Student: How does a nanobody grip a site where greasy helical side chains lie among lysines, glutamates and exposed backbone? The target is a helix-turn-helix protein from Burkholderiaceae.

Target: MDDITTPQQMAARLRLATNLRLLRGKVGFSQETLAAKAGMHRNQVGLIERGTHGVTLDNLVSLANALGVEPSQLLIEPTETPQPIKTGRPKKTDAP

Starting nanobody: QVQLVESVGGLVQPGDSLRLSCAASGPLSSDTIFAWFRQVPGKEREFVSHIGYSGTANYADSVEGRFTISRDSAKRTVYLQMNTLAPEDTAAYYCAALTFRYPSSSTYTLDDSWGQGTLVTVSS

Computed backbone of the complex, before any changes:
Amino acid sequence: MDDITTPQQMAARLRLATNLRLLRGKVGFSQETLAAKAGMHRNQVGLIERGTHGVTLDNLVSLANALGVEPSQLLIEPTETPQPIKTGRPKKTDAP
Amino acid sequence: QVQLVESVGGLVQPGDSLRLSCAASGPLSSDTIFAWFRQVPGKEREFVSHIGYSGTANYADSVEGRFTISRDSAKRTVYLQMNTLAPEDTAAYYCAALTFRYPSSSTYTLDDSWGQGTLVTVSS
Repeated sequence: MDDITTPQQMAARLRLATNLRLLRGKVGFSQETLAAKAGMHRNQVGLIERGTHGVTLDNLVSLANALGVEPSQLLIEPTETPQPIKTGRPKKTDAP
Repeated sequence: QVQLVESVGGLVQPGDSLRLSCAASGPLSSDTIFAWFRQVPGKEREFVSHIGYSGTANYADSVEGRFTISRDSAKRTVYLQMNTLAPEDTAAYYCAALTFRYPSSSTYTLDDSWGQGTLVTVSS
């Protein structure tokens, strides 16, 4: 029982975290802006986006509304992932 | 693929209003998010407003109370009503669409489409 609940909870938190980062980036919201639009504290959004904390149902709905999506879309696996900040060697740049 | 065409912008005076429209064609979904962004030359593109398919709208702090986003699903058109315009609202305005596609019941992909932009100038 505990093993089934714990892995599934972790997986759902990671899907939510990934969706928030991806969609927030697409819309152009900072964590502070998303939190304000969702009626949540910035620290709550930060913890959820790190995948370390769950979310109440009401806050899930508020986050979805702030992003313009359905709550269910925050729990579906995206095929894209947010790009992590790269620290490698700069690409030789050549934009026209 | 989704194509977006903005209406012609314009040159207006401070305090004036202007309404932009954005006509969409192609394979939209019912859960497509429409947004307006703007860009001043030399600066990063910034969020102005978005509207989801439920009609819930959100705005950047700098435009809230002055700008209103709306959509007409029958005409596949999104509008941005801009009231009380000020010189700092001068920018190229871009319509954008984020379309969800579901290759399976457990995954989605996200297509983003952008208009070519339209210039709004508010004289000083």

Tutor: It has to cover the nonpolar surface while giving partners to the polar groups it takes out of water. Every structure and binding outcome here comes from computational prediction, with nothing measured. Numbering is sequential along each chain, without any antibody scheme.

Student: Take G52A, Y59W and T109W. Binder Gly52 grazes target Gly68, Tyr59's backbone hydrogen-bonds to target Lys37, and Thr109 rests on target Thr79. If the starting design acquires these, which way does binding move?

Tutor: Probably nowhere; the prediction stays flat, and the start remains the incumbent, our best so far. Ala52 meets target Gly68, Trp59 keeps the backbone bond, and Trp109 also reaches target Thr81 and Pro82. Losing a contact with target Glu70 and a bond to Thr79 may offset that.

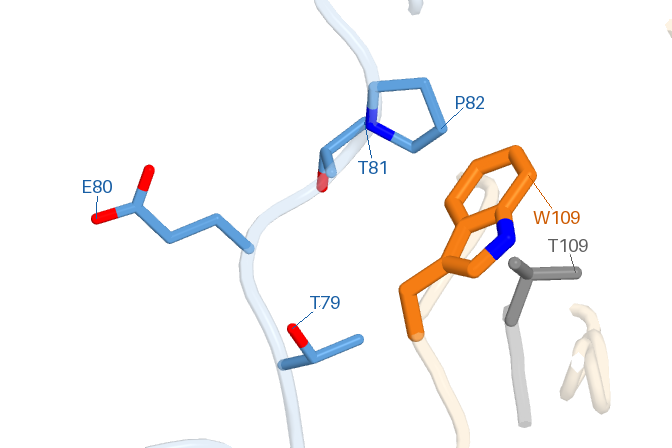
T109W beside target Thr79, Thr81 and Pro82, with the old side chain gray, the new one orange and target residues blue. Here and below, any dashes link polar atoms that lie close in one sampled model; the description keeps to bonds found in a majority of the models.

Student: In CDR3, Leu98 and Leu110 lean on target Lys26, and Thr107 on target Glu77. Do L98Y, T107N and L110Y improve binding?

Tutor: No, predicted binding is far worse, with no reliable docked arrangement. Two bulky rings may crowd target Lys26, though no substitution is tested alone.

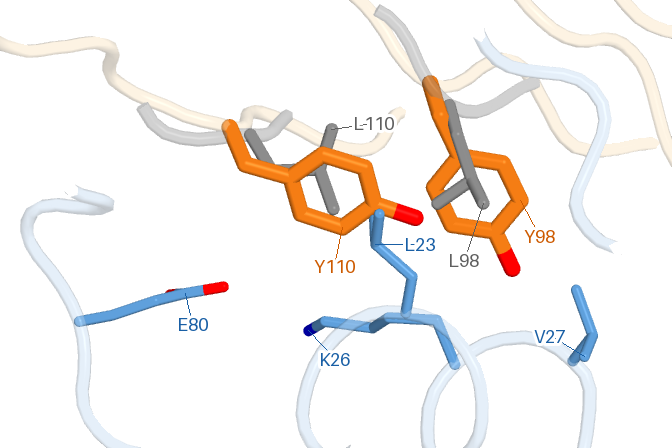
L110Y and L98Y near target Leu23, Lys26, Val27 and Glu80.

Student: Thr56 in CDR2 touches target Asn65. In CDR3, Tyr102 hydrogen-bonds to target Gln73, while Tyr108 bonds to target Asn19 and lies along the target's Ile76 to Thr79 loop. What happens with T56R, Y102H and Y108N?

Tutor: Modelled binding gets much weaker, and the nanobody's placement becomes uncertain. Shrinking both tyrosines plausibly costs packing and hydrogen-bond reach, but the arginine could contribute.

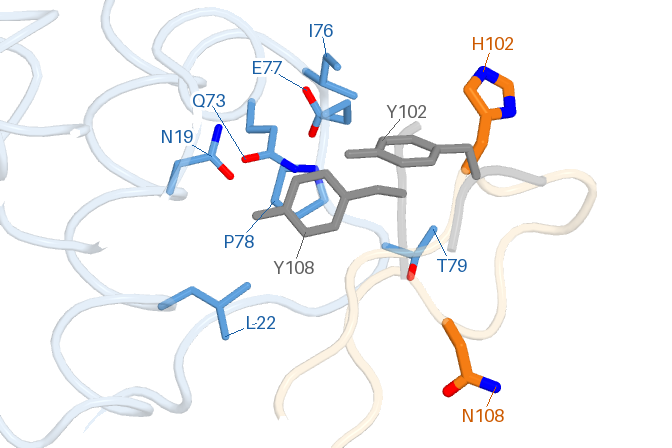
Y108N and Y102H laid onto the incumbent's pose, near target Asn19, Gln73 and Ile76 to Thr79.

Student: Ser29 in CDR1 has no lasting target contact. I'm curious whether S29N leaves the target held more firmly.

Tutor: No, about as firmly in the prediction. Asn29 finds no partner either, which may explain the tolerance, although some packing on target Gln73 and Val27 slips elsewhere.

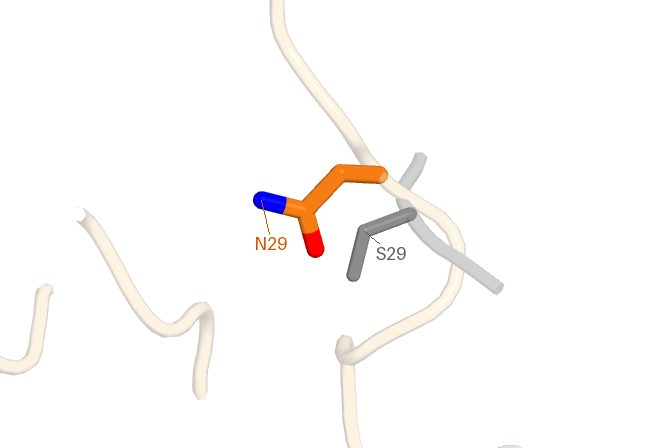
S29N, with no target residue close enough to draw.

Student: Phe100 in CDR3 nestles against target Leu23, Val69 and Gln73, and binder Tyr102 and Tyr108 bond to target Gln73 and Asn19. Is F100L with Y102W and Y108H a gain, a loss or neutral?

Tutor: A large predicted loss, leaving no trustworthy pose. Reshaping three aromatic side chains together probably spoils the fit of CDR3.

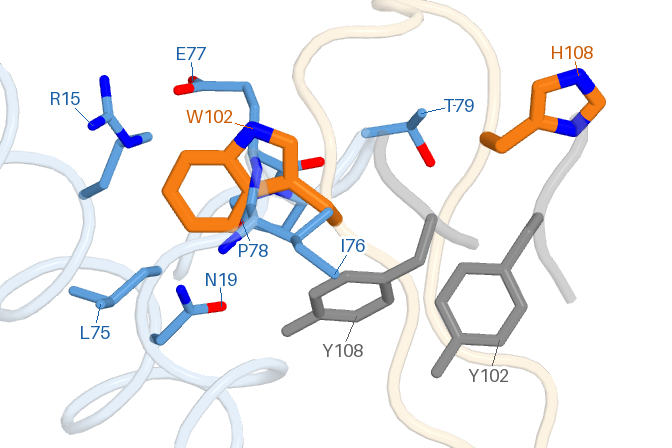
Y108H and Y102W overlaid on the incumbent's pose, beside target Arg15, Asn19 and Leu75 to Thr79.

Student: Pro103 in CDR3 makes no consistent contact. What does P103L do to the strength of the complex?

Tutor: It is predicted to strengthen it, so this design becomes the incumbent. Leu103 only brushes target Thr79, which hardly explains the gain. Removing proline's backbone restraint may let the loop settle better.

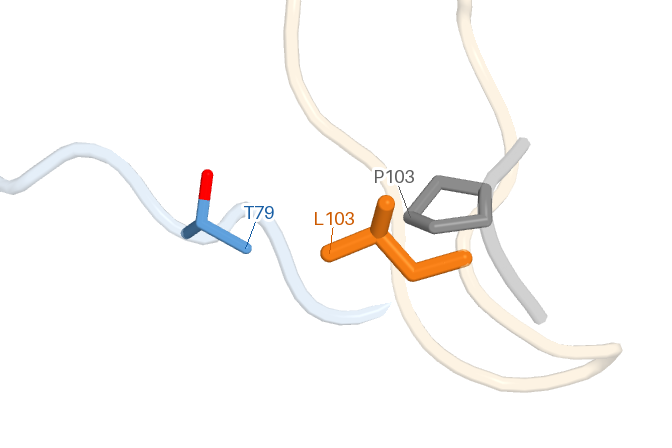
P103L beside target Thr79.

Student: Asp31 in CDR1 bonds to target Gln73. In CDR2, His50 touches target Val27 and Leu67 and bonds to Ala66's backbone, while Gly52 skims target Gly68. If the incumbent acquires D31E, H50N and G52D, where does binding go?

Tutor: Sharply downward, most likely; no convincing complex is predicted. Asparagine may cover the nonpolar patch less well than histidine, and aspartate may force a charge against target backbone.

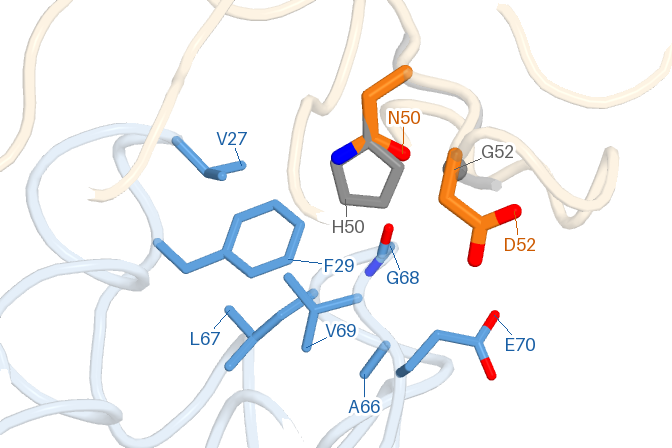
H50N and G52D laid onto the incumbent's pose, near target Val27 and Ala66 to Glu70.

Student: Binder Tyr102 now contacts target Gln73 and Ile76, and Thr109 bonds to target Thr79. Binder Leu110 fits against target Leu22, Leu23 and Lys26. Do Y102P, T109S and L110I improve binding?

Tutor: No, they make predicted binding worse. Pro102 loses contact, Ser109 merely skims the target, and Ile110 retains only target Leu22 and a backbone bond to Glu80. Fewer hydrogen bonds and a differently branched side chain seem to outweigh the packing gained elsewhere.

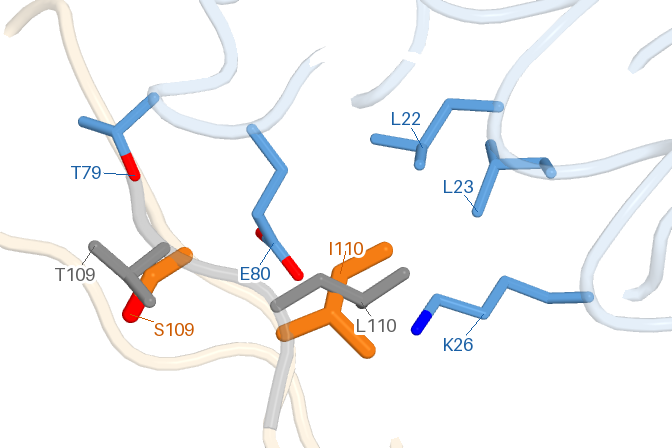
L110I and T109S near target Leu22, Leu23, Lys26, Thr79 and Glu80.

Student: Binder Gly52 borders target Gly68, Phe100 covers target Leu23 and Val69, and Tyr108 lines the target loop. What happens with G52A, F100L and Y108G?

Tutor: Computed binding gets far weaker, with no dependable pose. G52A appears earlier in a neutral design, so suspicion falls on the missing rings, without separating them.

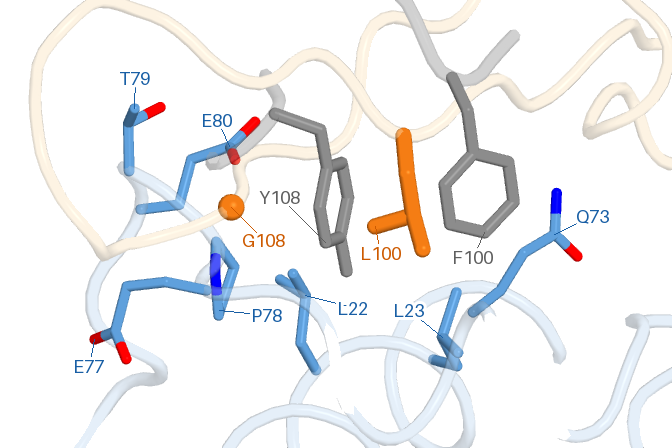
Y108G and F100L overlaid on the incumbent's pose, near target Leu23, Gln73 and Glu77 to Glu80.

Student: Asp112 in CDR3 forms a salt bridge with target Lys26. Does D112G leave the target bound more firmly?

Tutor: No, less firmly, by prediction. Gly112 makes no stable contact. As the only substitution, it suggests the charge pair matters, though glycine may also loosen the loop.

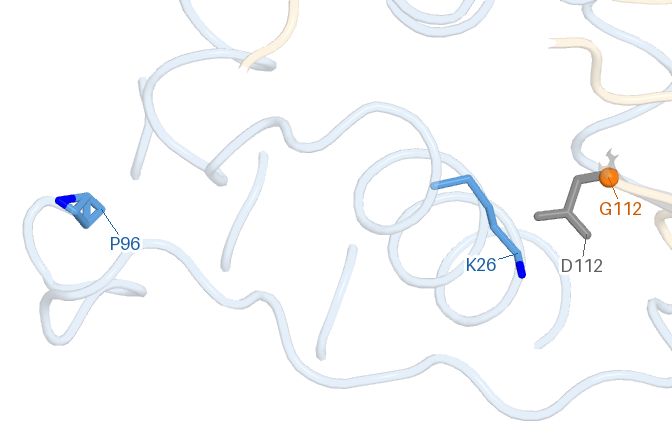
D112G with target Lys26 and Pro96.

Student: Ile33 in CDR1 sits on target Gly68 and Val69, Ser54 in CDR2 grazes target Glu70, and binder Tyr102 bonds to target Gln73. How would you label I33V, S54D and Y102R together?

Tutor: A large computed loss, with the docking unresolved. Valine offers less nonpolar surface, aspartate could repel target Glu70, and arginine lacks the ring. Any of these might be responsible.

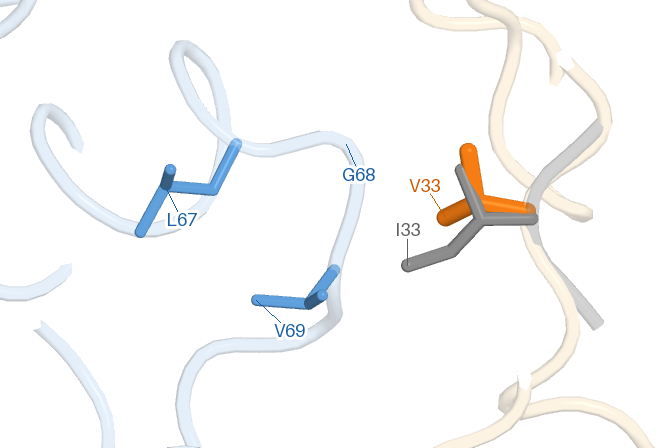
I33V laid onto the incumbent's pose, beside target Leu67, Gly68 and Val69.

Student: Asn58 in CDR2 hydrogen-bonds to the backbone of target Asn65 and Ala66. What does N58E do to the complex?

Tutor: It weakens it in the model. Glu58 gains a salt bridge with target Lys37, but the backbone bonds go, as does binder Thr56's contact with target Asn65. An amide can donate hydrogen bonds to carbonyls and a carboxylate cannot, so the new charge pair is apparently a poor trade.

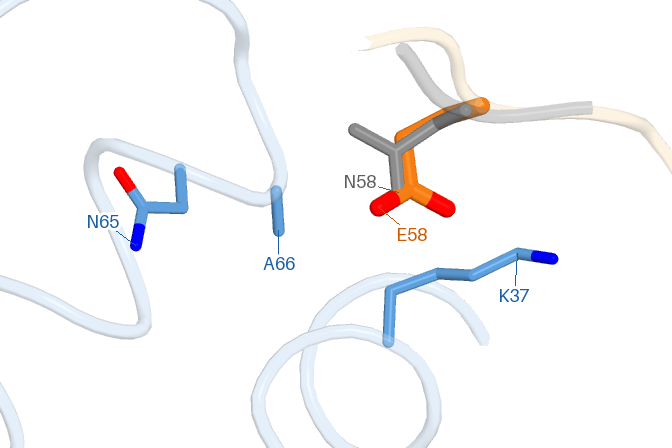
N58E with target Lys37, Asn65 and Ala66.

Student: Binder Asp31, Tyr59 and Tyr108 bond to target Gln73, Lys37 and Asn19, respectively. Suppose the incumbent takes D31E, Y59H and Y108R. Which way does binding move?

Tutor: Downward, the prediction says. Glu31 and His59 preserve their bonds. Arg108 still bonds to target Asn19 and adds Gln73, but stops packing against Asn19, Glu77 and Pro78. Binder Leu110 also leaves target Lys26. Extra hydrogen bonds may be unable to replace a ring's broad contact.

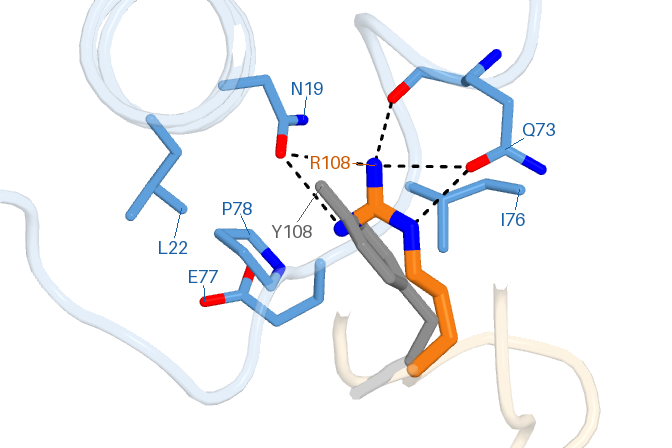
Y108R among target Asn19, Gln73, Ile76, Glu77 and Pro78.

Student: Leu28 in CDR1 has no regular target partner, while binder Ile33 meets target Gly68 and Val69, and Leu110 the target helix around Leu22. Do L28I, I33S and L110I improve binding?

Tutor: No, expected binding is far worse, and no clear pose emerges. An earlier design still docks with L110I, so losing Ile33's hydrophobic bulk is a plausible but unproven cause.

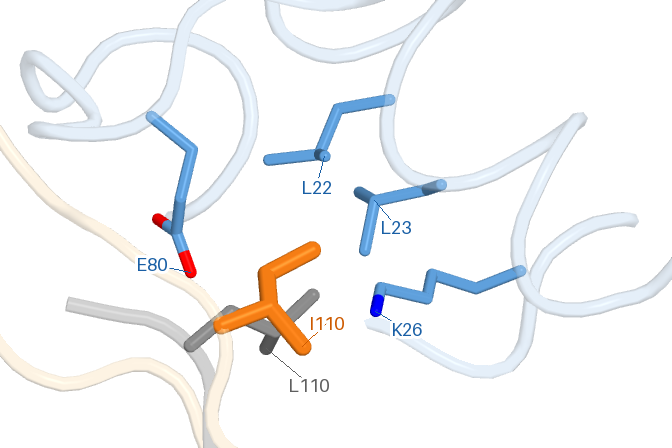
L110I overlaid on the incumbent's pose, near target Leu22, Leu23, Lys26 and Glu80.

Student: Binder Tyr108 both lines the target loop and bonds to target Asn19. What happens if we go with Y108F alone?

Tutor: Predicted binding gets weaker. Phe108 preserves the packing and backbone bonds but loses the hydrogen bond to target Asn19. Since only the hydroxyl is removed, that bond probably earns its place.

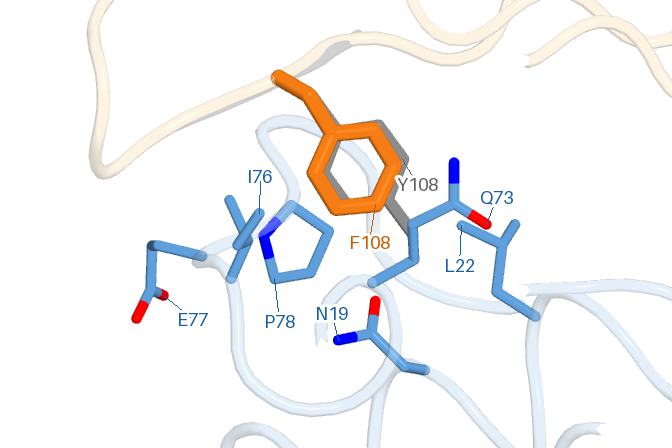
Y108F beside target Asn19, Ile76, Glu77 and Pro78.

Student: Binder Ser54 lightly touches target Glu70, while Ala57 in CDR2 and Thr99 in CDR3 have no persistent contacts. Do S54G, A57I and T99V leave the target held more firmly?

Tutor: Yes, more firmly in the prediction, and all three are carried forward. None of the new residues touches the target steadily. However, binder Tyr53 gains a backbone bond with target Gly68 and contact with Val69, and binder Tyr102 settles against target Gln73, while Leu110 loses target Leu23. The effect may come through loop shape, with no single substitution identifiable as the cause.

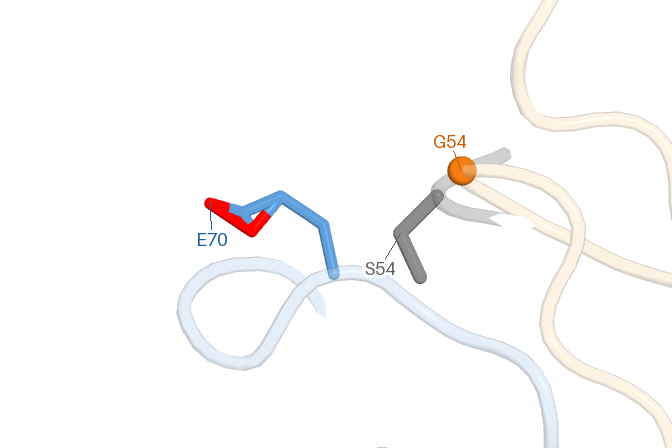
S54G beside target Glu70.

Student: Which design is best overall?

Tutor: That one, carrying S54G, A57I, T99V and P103L. It is predicted to bind far better than the start, with moderate confidence in the interface.

Its sequence: QVQLVESVGGLVQPGDSLRLSCAASGPLSSDTIFAWFRQVPGKEREFVSHIGYGGTINYADSVEGRFTISRDSAKRTVYLQMNTLAPEDTAAYYCAALVFRYLSSSTYTLDDSWGQGTLVTVSS

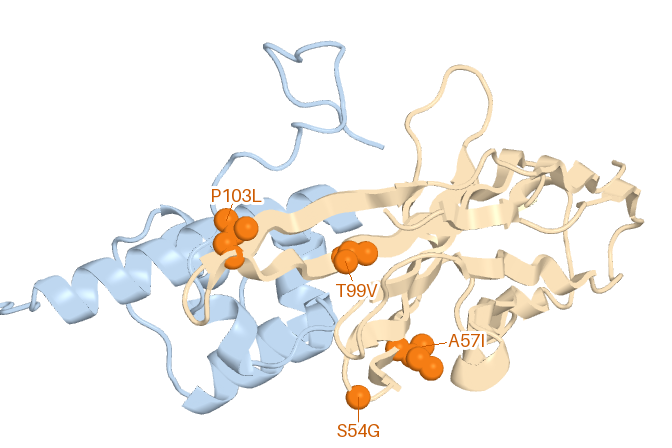
The whole final complex, with the target pale blue, the binder pale orange and side chains that differ from the start as orange spheres.

Student: So what does this target want from a binder?

Tutor: The predictions favor a CDR3 that pairs its backbone with target Glu77 and Thr79, with Tyr108 supplying a ring for that loop and a hydroxyl for target Asn19. They favor an acid at binder position 112 for target Lys26, and an amide at 58 for the backbone of target Asn65 and Ala66. Single substitutions support these three side chains.

Evidence from combined substitutions is less direct, but favors keeping binder Ile33, His50, Leu98, Phe100 and Leu110 against the target's nonpolar surfaces, and Tyr102 at target Gln73. Framework Phe37 and Phe47 cover target Val27, though neither is varied.

The predictions argue against stripping CDR3 of its rings, crowding target Lys26, or trading backbone hydrogen bonds for a salt bridge to target Lys37. They favor preserving the main contacts and adjusting neighboring loop residues that scarcely touch the target.